# Mutations in a minibinder for dTDP-4-dehydrorhamnose 3,5-epimerase

The target is dTDP-4-dehydrorhamnose 3,5-epimerase from Alphaproteobacteria.

Target sequence: MDVKTTDLPGVLVLKPRRFADQRGYFVETYNQRTFAEAGVDAQFVQDNQSFSAKAGTIRGLHFQLPPASQAKLVRAVRGAIFDVAVDLRAGSPTYGRWIGETLTAGGGEQLLIPRGFAHAFCTLEDDVEVAYKVDDYYAPTCESGLIWNDRDLKIEWPLEAGGAFLSDKDAKLGRFADFVSPFHFDASAP

Starting binder sequence: SKEYDFVPPEEREVKIKIKEAARAKDAEALKEALLKLNELHGGRKKISAEDLEIMVKYYIKKYQ

Co-folded model of the target and the binder:
Amino acid sequence: MDVKTTDLPGVLVLKPRRFADQRGYFVETYNQRTFAEAGVDAQFVQDNQSFSAKAGTIRGLHFQLPPASQAKLVRAVRGAIFDVAVDLRAGSPTYGRWIGETLTAGGGEQLLIPRGFAHAFCTLEDDVEVAYKVDDYYAPTCESGLIWNDRDLKIEWPLEAGGAFLSDKDAKLGRFADFVSPFHFDASAP
Amino acid sequence: SKEYDFVPPEEREVKIKIKEAARAKDAEALKEALLKLNELHGGRKKISAEDLEIMVKYYIKKYQ
């Protein structure tokens, strides 16, 4: 397994080994033992999948509030995405900073997004499928988010001339300037 | 959200209790409701007293 750290403490890029032969390849897209050895200690309980028809589709920025916060392990099943994490942990040296990683079905890259981060992605082509694991169940009481084009976060979306395509809900999310975080950075984490 | 059209009845009741306790600034009722939400999710979070106080402050502010 290839593991890369990012500029956001706790956010990892993982690439599980693929075993190729004449038929194609086999990959363990998740294995609790090998992923724990790579630094993924989340106890995943729910798997989600989305299909997005248009390139430039943005979903996010999403998170769940405590006590139902979520870690996420994200991969592209079909096509490619620009996958974004935003550090919302009060006291973090990277509070309010973001990273983006290209995840492709062909490359098999995965992004680990810890609890205390917001998540979004932008599709890089038509007909994209994204799968992700979460370590807590959907909690409508705890649903929250931040606006995708926030002036203070300044996320650099890889959009074509056609612009972004979002749900009405995601287009109306709140601003980072008004956000007082209920998440806290734990400096004792490895 | 359009992705989730159904909220379980028990979680809907906890949501109401959270909102009412937060509007009333009733910290003890709010703590009880937040712990109940974690219980409905299988008790997946070990919530310290410090974390619970942070949540209470957040939810009180959220519902003013």
């Amino acid at each position: 397994m290839d593991v890369k750290t990012t500029d956001l403490p706790g956010v990892l890029v993982l690439k599980p080994r693929r075993f190729a032969d004449q038929r194609g390849y086999f990959v363990e897209t998740y294995n609790q033992r090998t992923f724990a050895e790579a630094g993924v200690d989340a106890q995943f309980v729910q798997d989600n999948q989305s299909f997005s028809a248009k390139a430039g589709t943005i979903r996010g920025l999403h998170f769940q509030l405590p006590p139902a916060s979520q870690a996420k392990l994200v991969r592209a099943v079909r096509g490619a995405i620009f996958d974004v994490a935003v550090d919302l942990r009060a006291g973090s040296p990277t509070y309010g900073r973001w990273i983006g990683e290209t995840l492709t079905a062909g490359g098999g890259e995965q992004l680990l997004i810890p609890r205390g981060f917001a998540h979004a992605f932008c599709t890089l082509e038509d007909d994209v499928e994204v799968a992700y694991k979460v370590d807590d169940y959907y909690a409508p009481t705890c649903e929250s988010g931040l606006i995708w084009n926030d002036r203070d976060l300044k996320i650099e979306w890889p959009l074509e001339a056609g612009g972004a395509f979002l749900s009405d809900k995601d287009a109306k999310l709140g601003r980072f300037a008004d956000f007082v975080s209920p998440f806290h950075f734990d400096a004792s984490a490895p | 959200s359009k992705e989730y059209d159904f909220v379980p009845p028990e979680e809907r009741e906890v949501k109401i209790k959270i909102k009412e306790a937060a509007r009333a600034k009733d910290a003890e009722a709010l703590k009880e409701a937040l712990l109940k939400l974690n219980e409905l999710h299988g008790g997946r979070k070990k919530i310290s007293a410090e974390d619970l106080e942070i949540m209470v402050k957040y939810y009180i502010k959220k519902y003013q």

All structures and binding changes here come from computational modelling, not measurement.

## 1. p.Leu37Trp

The binder mutation p.Leu37Trp, in helix 2, is predicted to diminish binding sharply. Leu37 rests against target Pro67, whereas the mutant cannot be placed reliably on the target. The indole may be too bulky for this site, and leucine stays.

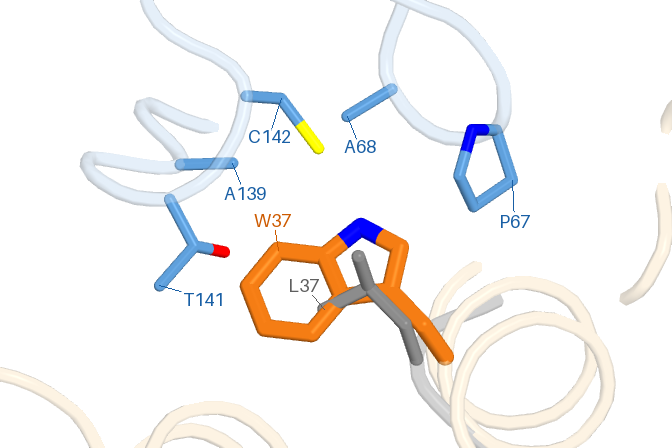
Binder p.Leu37Trp near target Pro67, Ala68 and Cys142, with the old side chain gray, the new one orange and target residues blue. Throughout, dashed lines are the polar contacts of just the one model drawn; the text goes by what most predictions agree on, which may be fewer bonds.

## 2. p.Asp51Glu

With p.Asp51Glu in helix 3, predicted affinity rises. Aspartate has no consistent partner, but glutamate reaches target His184, probably because its extra methylene extends the same charge farther. This mutant becomes the parent sequence.

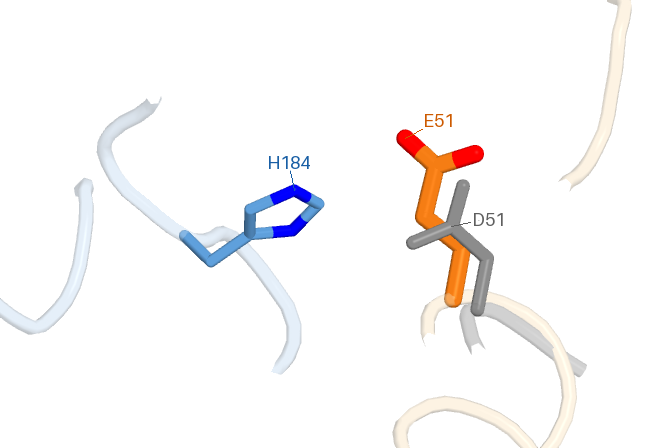
Binder p.Asp51Glu beside target His184.

## 3. p.Lys45Tyr

The loop mutant p.Lys45Tyr is a poorer predicted binder. Although close to the positive target Arg115, Lys45 forms a salt bridge with target Asp136 and hydrogen bonds to the target backbone at Pro67 and Ser69. Tyrosine instead lies against target Pro66 and Pro67, and binder Glu51 loses its contact. In this setting, ring packing apparently fails to repay those losses, and the mutation is set aside.

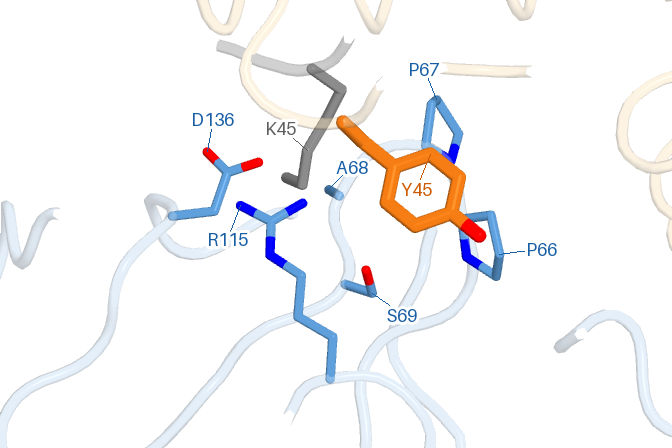
Binder p.Lys45Tyr among target Pro66, Pro67, Ser69, Arg115 and Asp136.

## 4. p.Ile54Phe

Predicted affinity falls steeply with p.Ile54Phe in helix 3. Ile54 sits against target Pro182 and His184, while the mutant yields no dependable binding arrangement. The rigid ring may be hard to accommodate in this parent sequence, which remains unchanged.

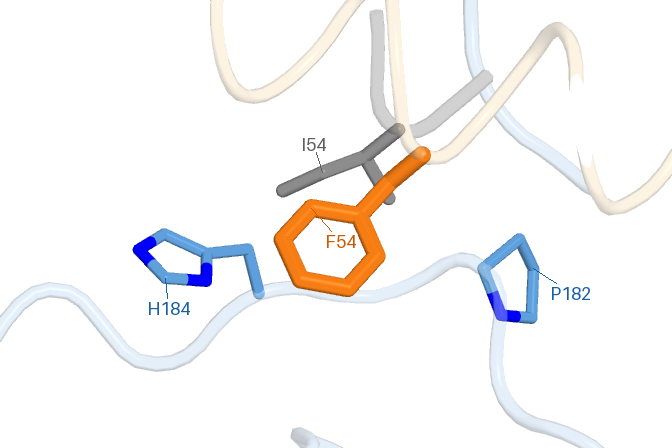
Binder p.Ile54Phe beside target Pro182 and His184.

## 5. p.Lys36Glu

The charge reversal p.Lys36Glu, in helix 2, is predicted to boost binding. Neither side chain steadily touches the target, but binder Arg44 gains contact with target Asp136, and binder Lys45 with target Pro67. The benefit is presumably indirect, through altered electrostatics or a small shift in position. Glu36 is carried forward.

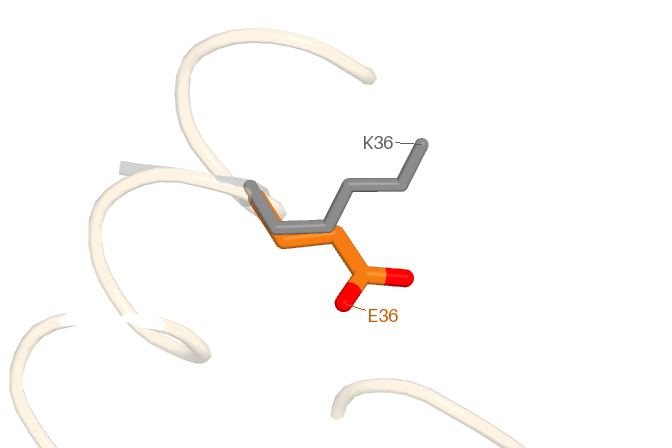
Binder p.Lys36Glu, with no target residue near enough to draw.

## 6. p.Lys15His

With p.Lys15His in helix 1, the modelled interface improves. Lysine touches only target Thr141; histidine hydrogen-bonds to it and also covers target Ala139 and Pro140. A compact, polar ring seems well suited to these small residues. Elsewhere, binder Tyr58 gains a hydrogen bond to target Ser144, while binder Glu3 and Tyr4 lose polar links to target Arg59 and Gln46. His15 joins the parent sequence.

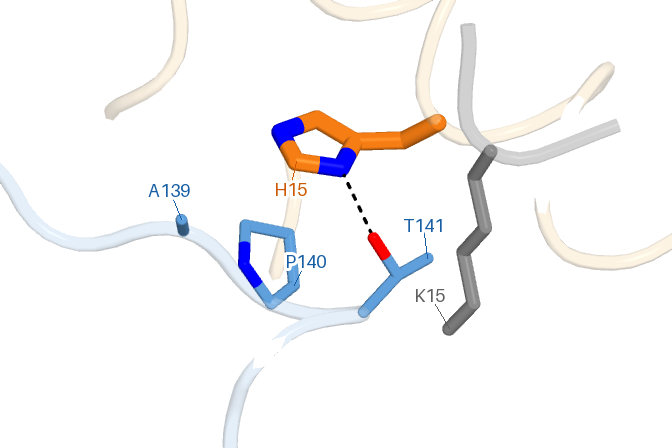
Binder p.Lys15His with target Ala139, Pro140 and Thr141.

## 7. p.Val7Met

The mutant p.Val7Met, in the N-terminal loop, is inferior by the score. Both side chains meet target Pro140, so the contacts do not explain the difference. Methionine may add flexibility without gaining anything in return. Valine is retained.

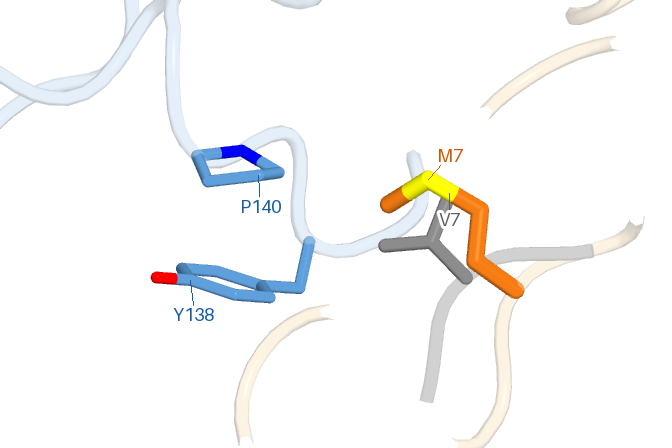
Binder p.Val7Met near target Tyr138 and Pro140.

## 8. p.Val7Met and p.Lys62Phe

When the loop mutation p.Val7Met accompanies p.Lys62Phe in helix 3, predicted affinity falls. Met7 keeps the contact with target Pro140. Lys62 lies along target Leu65 and hydrogen-bonds to the backbone of target Glu143, whereas phenylalanine, which has no side-chain donor, only grazes target Glu143 and Ser144. Losing that bond may matter, but p.Val7Met is unfavorable alone, leaving the share of Phe62 uncertain. Neither is kept.

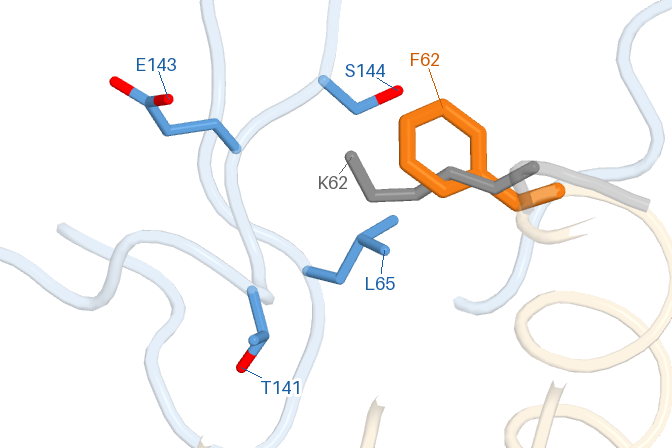
Binder p.Lys62Phe near target Leu65, Glu143 and Ser144.

## 9. p.His41Asn

With p.His41Asn in helix 2, the modelled interface deteriorates markedly. His41 hydrogen-bonds to target Asp136 and fits against both it and target Tyr137. Asparagine merely brushes them, suggesting that the smaller amide cannot match the ring's reach and surface. Histidine stays.

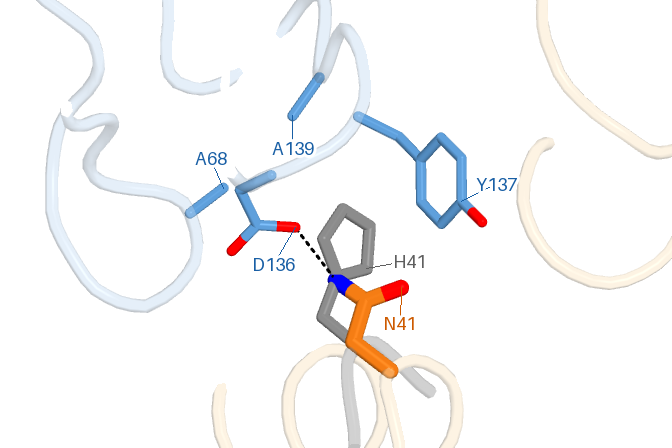
Binder p.His41Asn beside target Asp136 and Tyr137.

## 10. p.Glu11Gln

The helix 1 mutation p.Glu11Gln is predicted to diminish binding. Glutamate lightly touches target Tyr138 and Ala139, and glutamine has no lasting contact. So small a loss explains little, although the charge itself may contribute. The parent sequence keeps Glu11.

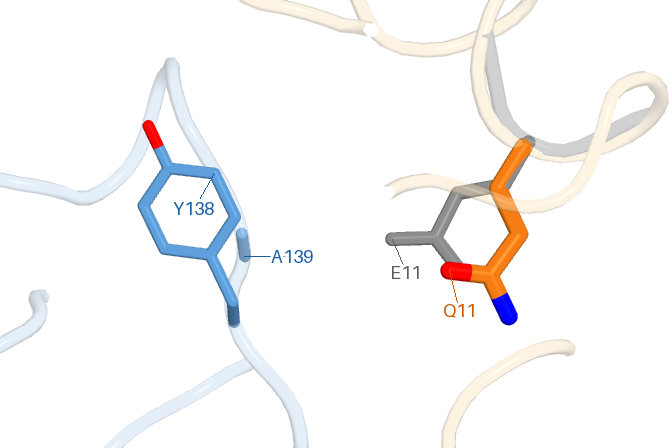
Binder p.Glu11Gln near target Tyr138 and Ala139.

## 11. p.Arg44Glu

The loop mutation p.Arg44Glu leaves predicted affinity essentially unchanged. Arginine hydrogen-bonds to the backbone of target Asp135 but sits near the like charge of target Arg115. Glutamate engages neither, so the lost bond and relieved repulsion may cancel. The mutation is not adopted.

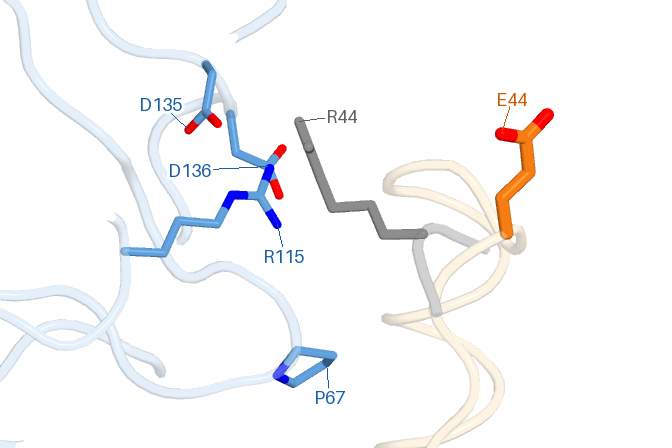
Binder p.Arg44Glu near target Arg115, Asp135 and Asp136.

## 12. p.Lys45Tyr and p.Ile54Phe

Combining p.Lys45Tyr in the loop with p.Ile54Phe in helix 3 gives a better predicted binder. In the current parent sequence Lys45 has no stable partner, whereas Tyr45 spreads over target Pro66, Pro67 and Ser69. Phe54 preserves the contact with target Pro182, which binder Met55 now shares. Binder Arg44 gains contacts with target Val45 and Arg115, although binder Leu37, Glu51 and Tyr58 each lose an interaction.

Both mutations are unfavorable singly in the earlier parent sequence. Lysine now seems to have less to lose, but cooperation between the rings cannot be separated from the arrival of binder Glu36 and His15. Both mutations are carried forward.

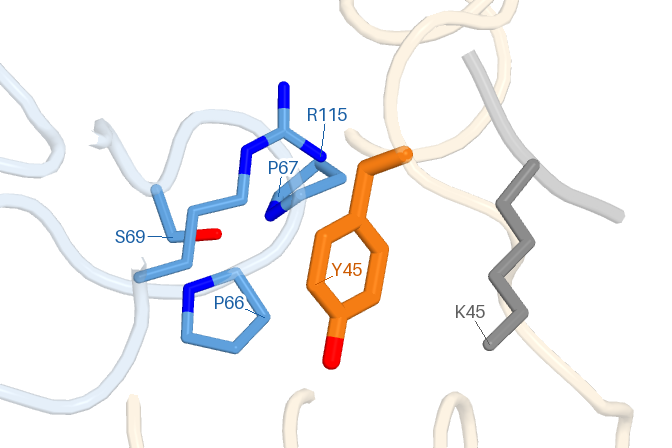
Binder p.Lys45Tyr near target Pro66, Pro67, Ser69 and Arg115, with the old binder overlaid on the new pose.

## 13. p.His15Phe and p.Tyr59Trp

The mutant pairing p.His15Phe in helix 1 with p.Tyr59Trp in helix 3 is far inferior by the score. Phe15 covers the same residues as histidine but cannot hydrogen-bond to target Thr141. Trp59 keeps tyrosine's contacts with target Leu65, Cys142 and the Pro66 backbone, and also reaches Thr141, against which binder Tyr4 and Ile18 no longer pack. The missing bond or crowding could be responsible, despite a new hydrogen bond from Tyr4 to that threonine. Neither mutation is tested alone, and both are dropped.

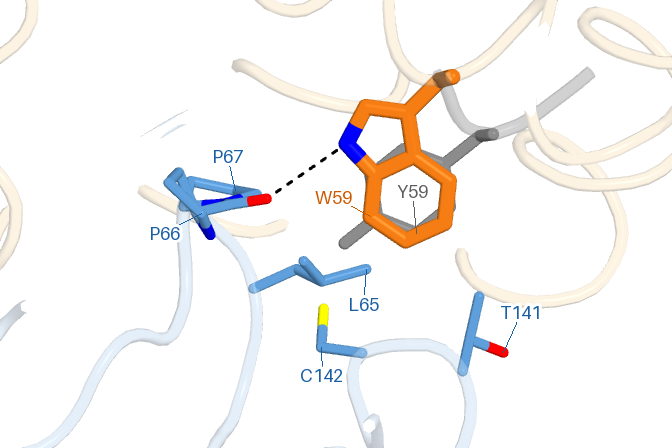
Binder p.Tyr59Trp among target Leu65, Pro66, Thr141 and Cys142.

## 14. p.Asn38His and p.Tyr45Lys

With p.Asn38His in helix 2 and the loop reversion p.Tyr45Lys, the modelled interface deteriorates. Either residue at binder position 38 touches target Pro67, but lysine gives up tyrosine's packing without recovering its earlier salt bridge. Binder Arg44 also loses its contact with target Val45 and its backbone hydrogen bond to target Arg115. These losses implicate the reversion without excluding an effect of His38. The parent sequence stands.

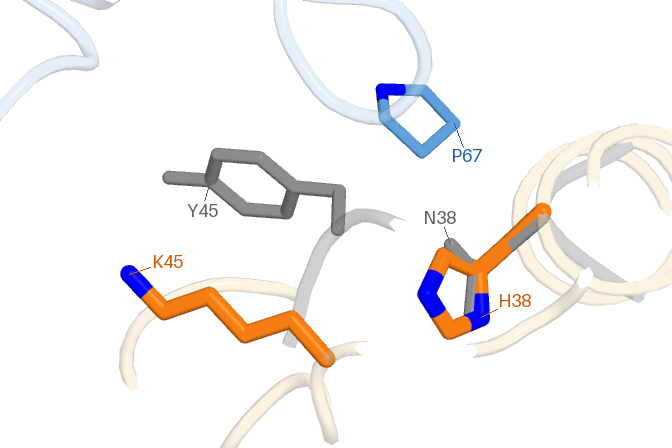
Binder p.Asn38His and p.Tyr45Lys around target Pro67, with the old binder overlaid on the new pose.

## 15. p.Phe6Met

Predicted affinity holds about level with p.Phe6Met in the N-terminal loop. Both side chains lean on target Tyr138, which binder Glu3 also touches in the mutant. The site appears to accept either hydrophobic group, and Phe6 remains.

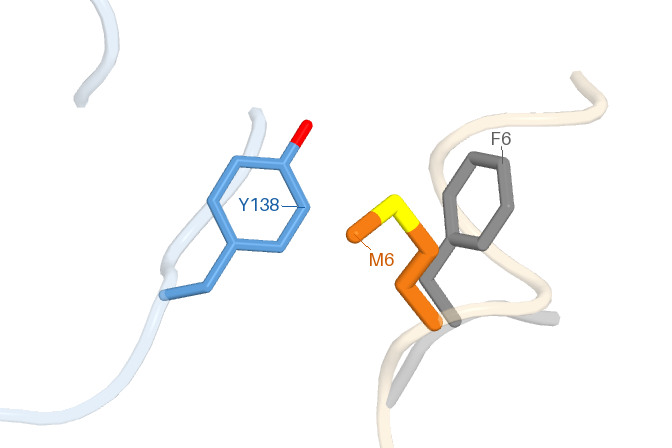
Binder p.Phe6Met beside target Tyr138.

## What the target wants from a binder

The best design overall is mutant 12, a far better predicted binder than the start, with a confidently modelled interface. It carries p.Lys15His, p.Lys36Glu, p.Lys45Tyr, p.Asp51Glu and p.Ile54Phe.

Final binder sequence: SKEYDFVPPEEREVHIKIKEAARAKDAEALKEALLELNELHGGRYKISAEELEFMVKYYIKKYQ

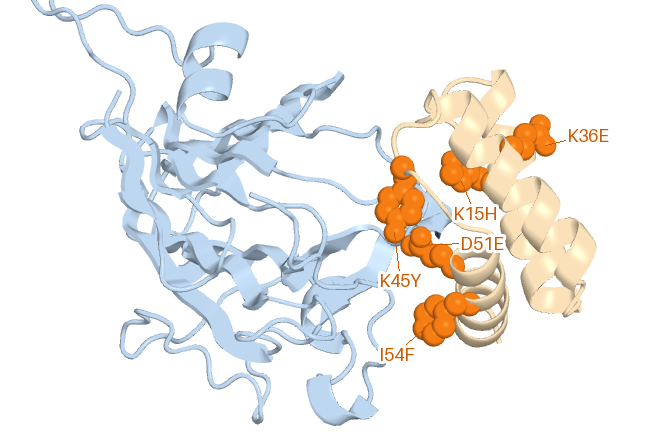
The final complex, with the target pale blue, the binder pale orange and side chains that differ from the start as orange spheres.

The predictions favor rings that both pack and hydrogen-bond at binder positions 15 and 41, where histidines face target Thr141 and Asp136 respectively. They also favor aromatic and hydrophobic cover for target Leu65, Pro66, Pro67 and Pro182, supplied by binder Tyr45, Phe54, Met55, Tyr58 and Tyr59. Support for Tyr45 and Phe54 extends only to the pair, in a binder already carrying His15 and Glu36.

Elsewhere on the binder, the predictions prefer valine at position 7 and glutamate at 11, 36 and 51, although these glutamates make no firm contact in the final complex. Methionine at 6 and glutamate at 44 are tolerated. They disfavor tryptophan at 37, asparagine at 41, methionine at 7 and glutamine at 11 and, on the weaker evidence of double mutants, phenylalanine in place of the hydrogen-bonding side chains at 15 and 62.